# Designing a minibinder for an Acinetobacter LRAT domain-containing protein

Target sequence: MVDGFINSTIKDLVKPKVGSIVHCGLLMNQIEHSGIYIGHNKIVHLDGSGRIEIVSPKKFLDRLDGMNLATNIYVSCRNGKAVASKAAAERAKLKIGKIVNYSVYSNNCHMFVSGCLTGHFENKDNFFSSLEETVEKEIDMNEWRVWDLF

Starting binder: SLSADEDEFIEDIARAAYNSAKENGEDLPDFLGKGVTDFTDDTFRAFLARLRAQLEDDADADDDDDD

A model of the two together, with the target as the first chain:
Amino acid sequence: MVDGFINSTIKDLVKPKVGSIVHCGLLMNQIEHSGIYIGHNKIVHLDGSGRIEIVSPKKFLDRLDGMNLATNIYVSCRNGKAVASKAAAERAKLKIGKIVNYSVYSNNCHMFVSGCLTGHFENKDNFFSSLEETVEKEIDMNEWRVWDLF
Amino acid sequence: SLSADEDEFIEDIARAAYNSAKENGEDLPDFLGKGVTDFTDDTFRAFLARLRAQLEDDADADDDDDD
């Protein structure tokens, strides 16, 4: 839900800050994919292949071989403004290129993002809802807003 | 293709990630898919070149329509 205290007749789009948490949803299963914005229109994420990689927003959205093309990217916000953790961005950058054993339940994209936020890469934030709680705690997020890509 | 600013940004990040792994005794990033265990100038250049190539392919998909 991307509503804050701002006018609901026009969605307020945002741009992420370095260290903002981002996610996109898979249309049919409500499976979310998450990552960390590191500036210069680039996101770091743990891809389903097990690779921690830098991608553009377009590539970030290109999940399931394009089956999810209608999805937006959402940015961690508080009261209509992007919130971020510079520490999370720095931890994410230092992991680029690593390959891990990807597992939907034990080593997935959400657990990577949580590790970047907290420094504890062996965590239990394997569902988006658990990651959301961590983001709320770590950077005082209270809403998600759509990234102004165009 | 990557702008000059983007290219410099990516090189700085790649250098930081590579050096951090070296200094901390962590596994060498195997972004290259070779299982490289050595931290040499050649492996850094290969890591950086692979990263740049991936991101240039991503950027090229958007650039064909520009005037």
């Amino acid at each position: 839900m991307v509503d804050g205290f701002i006018n609901s007749t026009i969605k307020d789009l945002v741009k992420p800050k370095v260290g903002s948490i981002v996610h996109c949803g898979l249309l049919m299963n409500q499976i979310e994919h998450s990552g960390i914005y590191i500036g210069h229109n680039k996101i770091v994420h743990l891809d389903g292949s097990g690779r921690i990689e830098i991608v553009s927003p377009k590539k970030f959205l290109d999940r399931l071989d394009g089956m999810n093309l209608a999805t937006n990217i959402y940015v961690s916000c508080r009261n209509g403004k992007a919130v971020a953790s510079k520490a999370a961005a720095e931890r994410a950058k230092l992991k680029i290129g690593k390959i891990v054993n990807y597992s939907v339940y034990s080593n997935n994209c959400h657990m990577f993002v949580s590790g970047c936020l907290t420094g504890h890469f062996e965590n239990k934030d394997n569902f988006f809802s658990s990651l959301e709680e961590t983001v709320e705690k770590e950077i005082d997020m209270n809403e998600w807003r759509v990234w102004d890509l165009f | 293709s990557l702008s000059a600013d983007e290219d410099e940004f990516i090189e700085d990040i790649a250098r930081a990630a590579y050096n951090s792994a070296k200094e901390n005794g962590e596994d060498l990033p195997d972004f290259l898919g070779k299982g490289v265990t050595d931290f040499t100038d050649d492996t850094f250049r290969a890591f950086l070149a692979r990263l740049r190539a991936q991101l240039e392919d991503d950027a090229d998909a958007d650039d064909d329509d520009d005037d």

All structures and binding effects here are computed predictions, not measurements.

## The first helix and its neighbours

Problem: Is the starting binder, our incumbent, predicted to improve with the replacements Phe9 to His, Phe31 to Ile and Phe47 to Glu?

Solution: No, it suffers a large setback, with no reliable binding arrangement. Phe9 normally rests against target Ile38, Gly39 and His40, and Phe31 against target Arg51 and Gly97. Phe47 only grazes the target. Losing aromatic surface plausibly matters, but no replacement can be blamed alone.

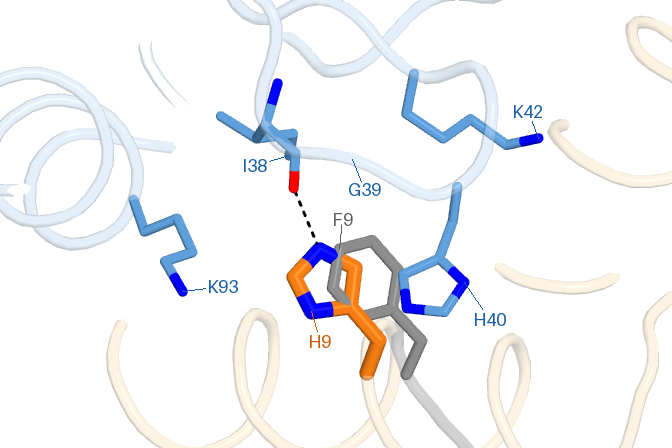
Binder Phe9 to His beside target Ile38, Gly39 and His40, with the old side chain gray, the new one orange and target residues blue. Each close-up shows one of several predicted models, with close polar atoms joined by dashes; some don't hold up in repeat predictions, and the text doesn't count them.

Problem: Do Phe9 to Met and Ala17 to Lys give a firmer predicted hold than the incumbent's?

Solution: No, a far weaker one, without a dependable placement. Methionine is greasy but lacks a flat ring, while lysine brings charge where alanine meets target Leu94.

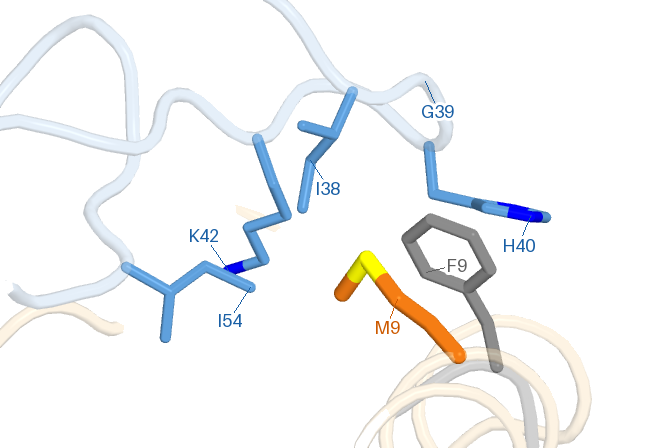
Phe9 to Met near target Ile38, Gly39 and His40.

Problem: Would Ala16 to Leu, Glu26 to Asp, Gly35 to Arg and Ala59 to Asp help or hurt?

Solution: They are predicted to help, and this mutant becomes the incumbent. Asp26 keeps the salt bridge to target Lys98 and also nestles against it, perhaps explaining the gain. Leu16 brushes more of the target helix around Leu94, while Arg35 and Asp59 make no lasting contact.

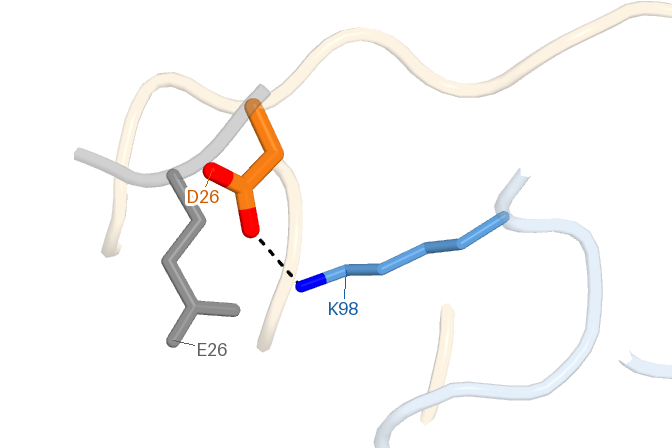
Glu26 to Asp beside target Lys98.

Problem: Say we introduce Glu6 to Lys, Ser20 to Thr, Leu51 to Phe and Asp64 to Leu. Gain, loss or no real change?

Solution: A large predicted loss, with no credible complex. Glu6 pairs with target Lys42, so lysine may turn attraction into repulsion. Enlarging Ser20 and Leu51 could also crowd target Leu94 and Ile54, respectively.

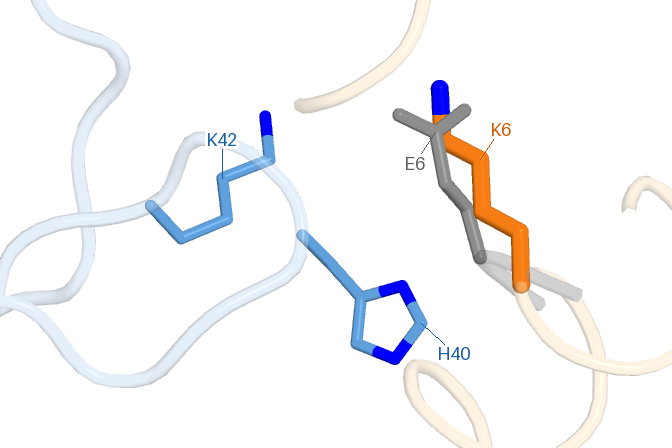
Glu6 to Lys near target His40 and Lys42.

## The third helix and surrounding positions

Problem: Would Thr40 to Ser, Asp57 to Ala and Asp67 to Gln improve on the incumbent?

Solution: No, the prediction is a setback. None of these positions touches the target steadily, before or after. Elsewhere, Phe31 leaves target Gly97 and Gln54 loses its hydrogen bond to target Ile54's backbone, for reasons the contacts do not reveal.

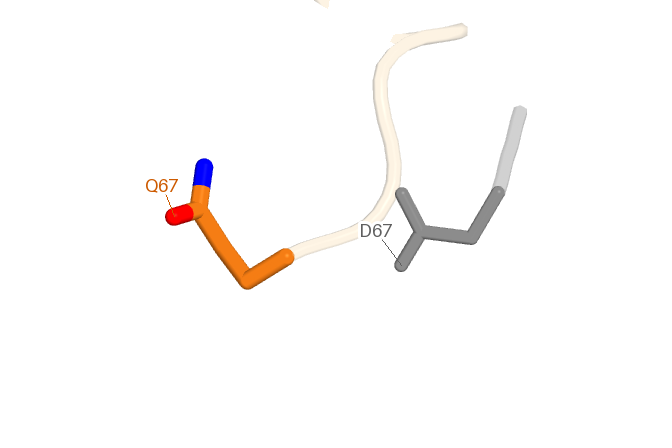
Asp67 to Gln, with the old binder laid onto the new pose and no target residue near enough to draw.

Problem: Is the target held more firmly after Phe9 to His, Pro29 to Ala and Asp58 to Pro?

Solution: No, far less firmly in the model, which finds no trustworthy fit. The mutant gives up the Phe9 ring and Pro29, which lies against target Gly97. Proline at 58 cannot reproduce aspartate's hydrogen bonds to target Ser56 and may disrupt the third helix.

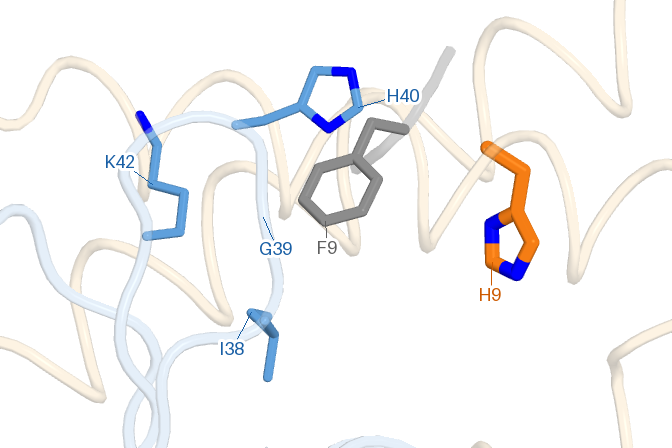
Phe9 to His, laid onto the earlier pose, near target Ile38, Gly39 and His40.

Problem: Do Asp5 to Glu and Gln54 to Asp help or hurt?

Solution: Neither, really, by prediction, so the incumbent stays. The longer Glu5 settles against target His40, while the shorter Asp54 loses the hydrogen bond to target Ile54. These effects may cancel, or both may be minor.

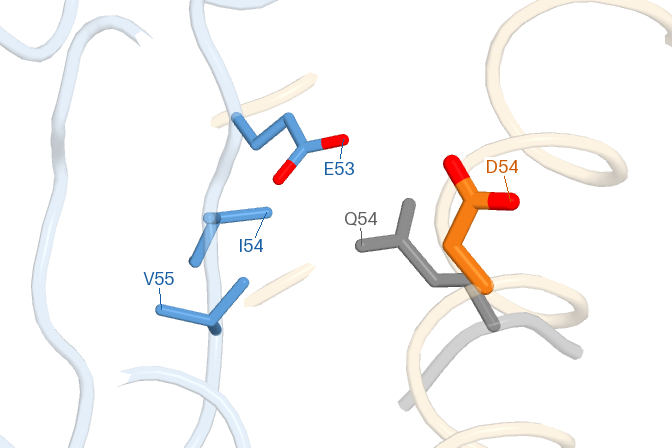
Gln54 to Asp near target Glu53, Ile54 and Val55.

Problem: Suppose we make Ile13 to Thr, Pro29 to Ser and Leu55 to Ala. Gain, loss or no change?

Solution: A large predicted gain, and all three are carried forward. Thr13 still meets target Lys93, Ser29 lets go of target Gly97, and Ala55 keeps target Lys42 but releases Ile54. Binder Phe9 and Ile10 now reach target Lys42, and Ile10 also reaches target Ile54. Smaller side chains may let the first helix seat more closely.

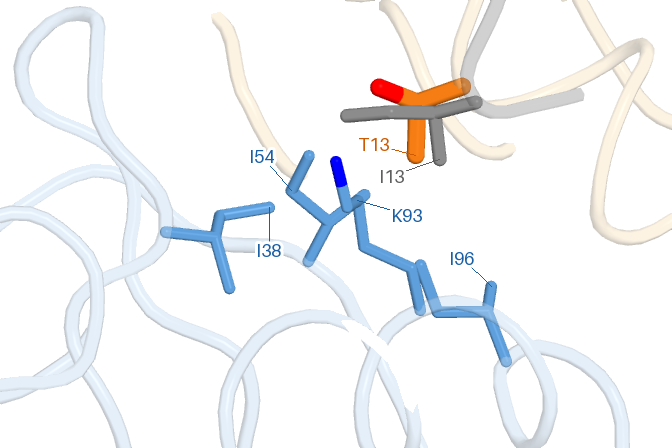
Ile13 to Thr among target Ile38, Ile54, Lys93 and Ile96.

## Around the target's strands

Problem: Would a mutant with Glu6 to Asp and Arg50 to His be an improvement?

Solution: No, it is a lateral change in predicted binding, and is not kept. Asp6 preserves the salt bridge to target Lys42, suggesting either acid serves. His50 removes a positive charge near target Arg51 without evident benefit.

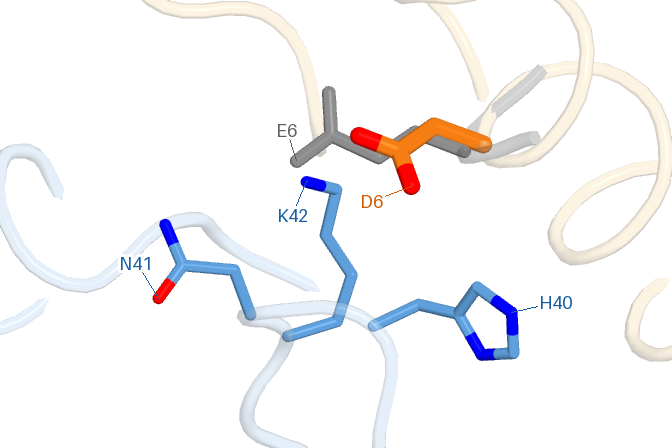
Glu6 to Asp near target His40, Asn41 and Lys42.

Problem: Do Phe9 to Gln, Asn24 to Gln, Arg50 to His and Ala55 to Tyr tighten the modelled grip?

Solution: No, they loosen it greatly, leaving the binder's placement uncertain. His50 is tolerated in the previous mutant and Asn24 scarcely reaches target Lys98. Likelier causes are the missing Phe9 ring and a bulky tyrosine where alanine meets target Lys42.

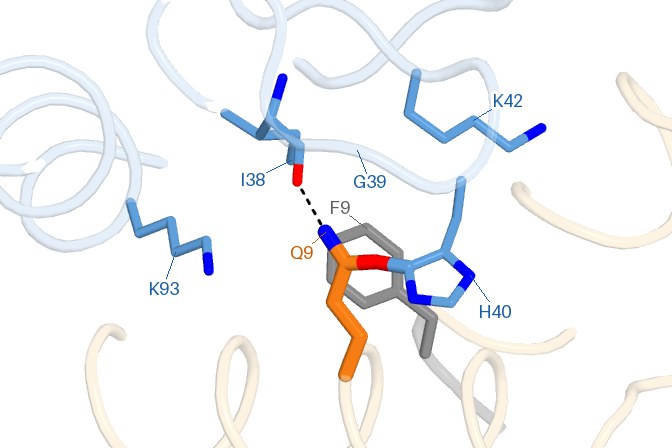
Phe9 to Gln near target Ile38, Gly39, His40 and Lys42.

Problem: Would Ala17 to Ile, Leu51 to Tyr and Glu56 to Arg help or hurt?

Solution: They are expected to hurt badly, and no convincing complex emerges. Ala17 and Leu51 both touch target Ile96, so enlarging them may overfill that space. Arg56 also brings positive charge near target Lys59, which hydrogen-bonds to the backbone of Glu56 in the incumbent.

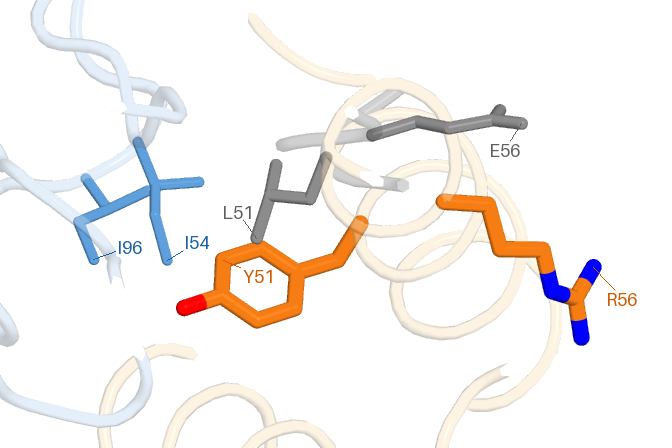
Leu51 to Tyr and Glu56 to Arg, with target Ile54 and Ile96.

## The second helix and the flanking contacts

Problem: Say we engineer Leu16 to Val, Asp30 to Glu and Leu51 to Phe. Gain, loss or no change?

Solution: A large computed loss. Val16 and Phe51 keep their partners, but Glu30 loses a backbone hydrogen bond to target Arg51. Ala17 also leaves target Ile96, and Phe31 leaves target Arg51 and Ile99. The larger side chains may be nudging their neighbours away.

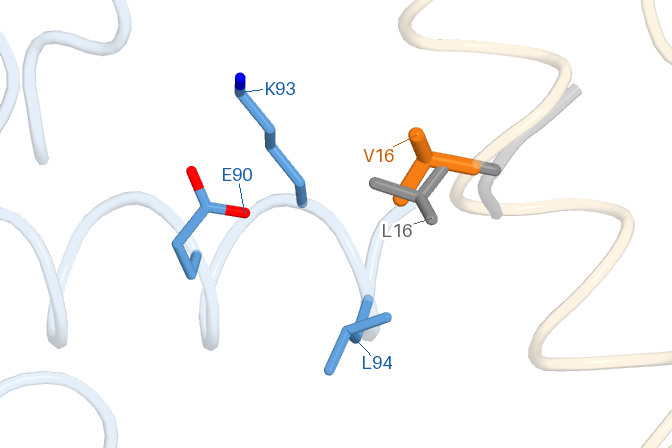
Leu16 to Val beside target Glu90, Lys93 and Leu94.

Problem: Would Asp30 to Glu, Phe31 to Asp, Arg50 to Tyr and Ala55 to Ser improve the incumbent?

Solution: No, they bring a severe predicted setback and no reliable docking. Phe31 covers target Arg51, Gly97 and Ile99, a largely nonpolar contact that a small, charged aspartate is unlikely to replace. The other replacements may contribute.

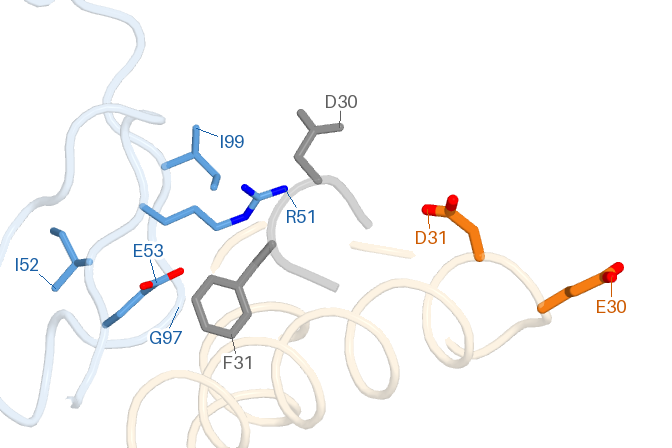
Phe31 to Asp and Asp30 to Glu, laid onto the earlier pose, near target Arg51, Gly97 and Ile99.

Problem: Is binding firmer with Phe9 to Gln, Asp26 to Glu and Leu28 to Phe?

Solution: No, it is predicted to be much weaker. Gln9 hydrogen-bonds to target His40 and the backbone of Ile38 and Gly39, but loses most of the ring's packing. Glu26 drops the salt bridge to target Lys98, and Phe28 finds no steady partner. The new hydrogen bonds apparently cannot compensate.

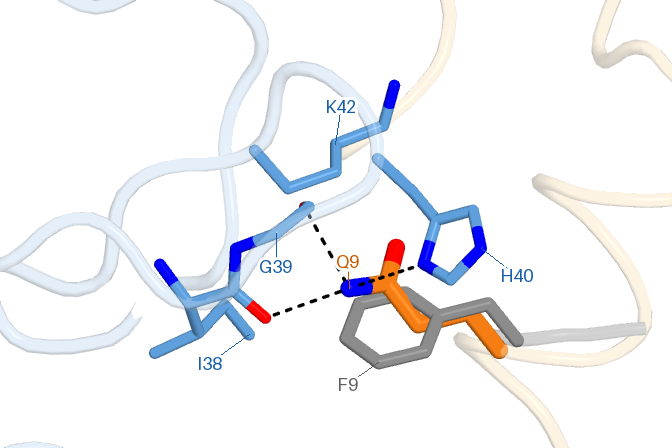
Phe9 to Gln beside target Ile38, Gly39 and His40.

Problem: Do Leu16 to Arg, Phe31 to Leu, Gln54 to Pro and Ala55 to Pro help or hurt?

Solution: They hurt greatly in the prediction, leaving no dependable fit. Adjacent prolines probably break the third helix, Arg16 puts positive charge beside target Lys93, and Leu31 lacks the ring that covers target Gly97.

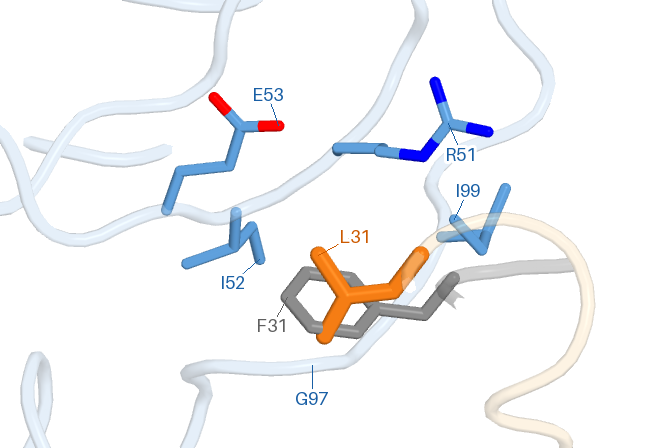
Phe31 to Leu, laid onto the earlier pose, near target Arg51, Gly97 and Ile99.

## Around target Lys42

Problem: Take Glu6 to Arg and Asp57 to Glu. Gain, loss or no real change?

Solution: A large predicted loss. Arg6 forfeits the salt bridge to target Lys42, and binder Ile10 leaves target Lys42 and Ile54. Position 57 loses only glancing contacts. Together with the Lys6 and Asp6 mutants, this points to charge reversal as the likely cause.

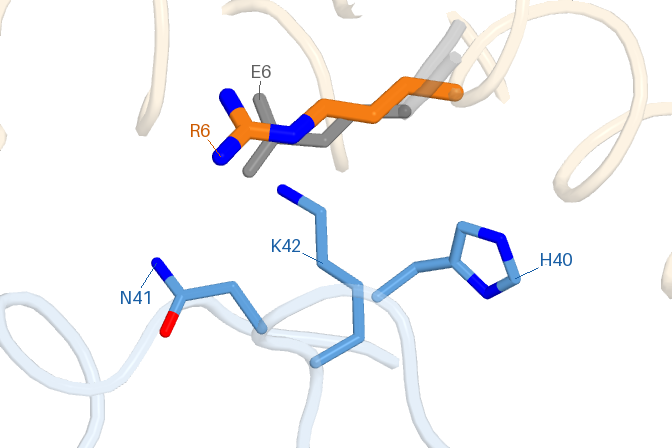
Glu6 to Arg near target His40, Asn41 and Lys42.

Problem: Would swapping the incumbent for a mutant with Asp30 to Val and Ala55 to Val be an improvement?

Solution: Yes, a predicted improvement, and both are kept. Val30 loses the backbone hydrogen bond to target Arg51 but offers a nonpolar partner to target Ile99. Val55 only skims target Lys42 and Ile54. The binder shifts, giving up Ile10's packing while Ser20 and Asp58 gain hydrogen bonds to the backbone of target Leu94 and Ser56, respectively. The benefit may come from this repositioning.

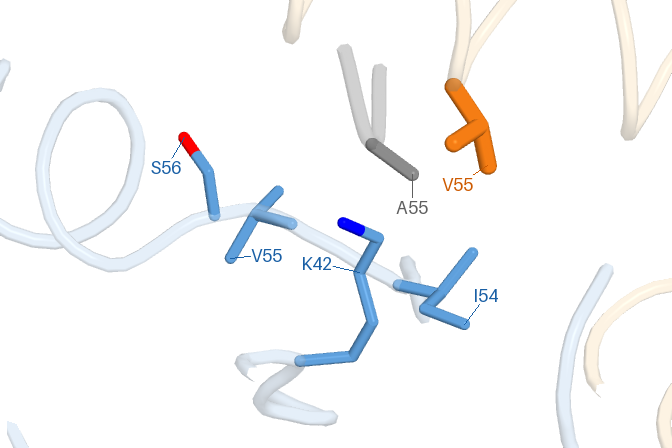
Ala55 to Val near target Lys42, Ile54, Val55 and Ser56.

## What the target wants

This mutant is the best overall, with a confidently modelled interface and far better predicted binding than the start.

Final binder: SLSADEDEFIEDTARLAYNSAKENGDDLSVFLGKRVTDFTDDTFRAFLARLRAQVEDDDDADDDDDD

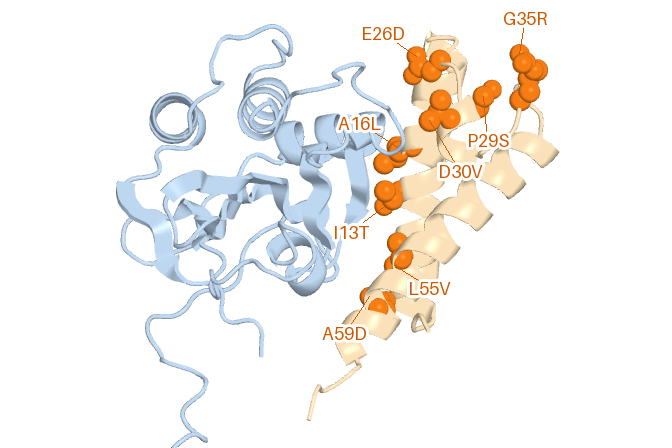
The final complex, with the target pale blue, the binder pale orange and side chains that differ from the start as orange spheres.

The predictions favor phenylalanine at binder position 9, against target Ile38, Gly39 and His40, and at 31, against target Gly97. Every mutant replacing either fares far worse, though always alongside other replacements. Moderate nonpolar side chains complete the packing: Leu16 against target Lys93, Val30 against target Ile99 and Leu51 against target Ile54. Compact residues appear to suit positions 13, 17, 20 and 55.

The target's lysines invite acidic partners. In the final model, Asp26 pairs with target Lys98, Asp59 pairs with target Lys42, and Asp58 hydrogen-bonds to target Ser56 while resting against target Lys59. Position 6 also seems best left acidic, although its salt bridge is absent from that model.

The predictions disfavor positive charge facing these lysines, aromatic bulk at binder positions 51 and 55, and prolines within the third helix.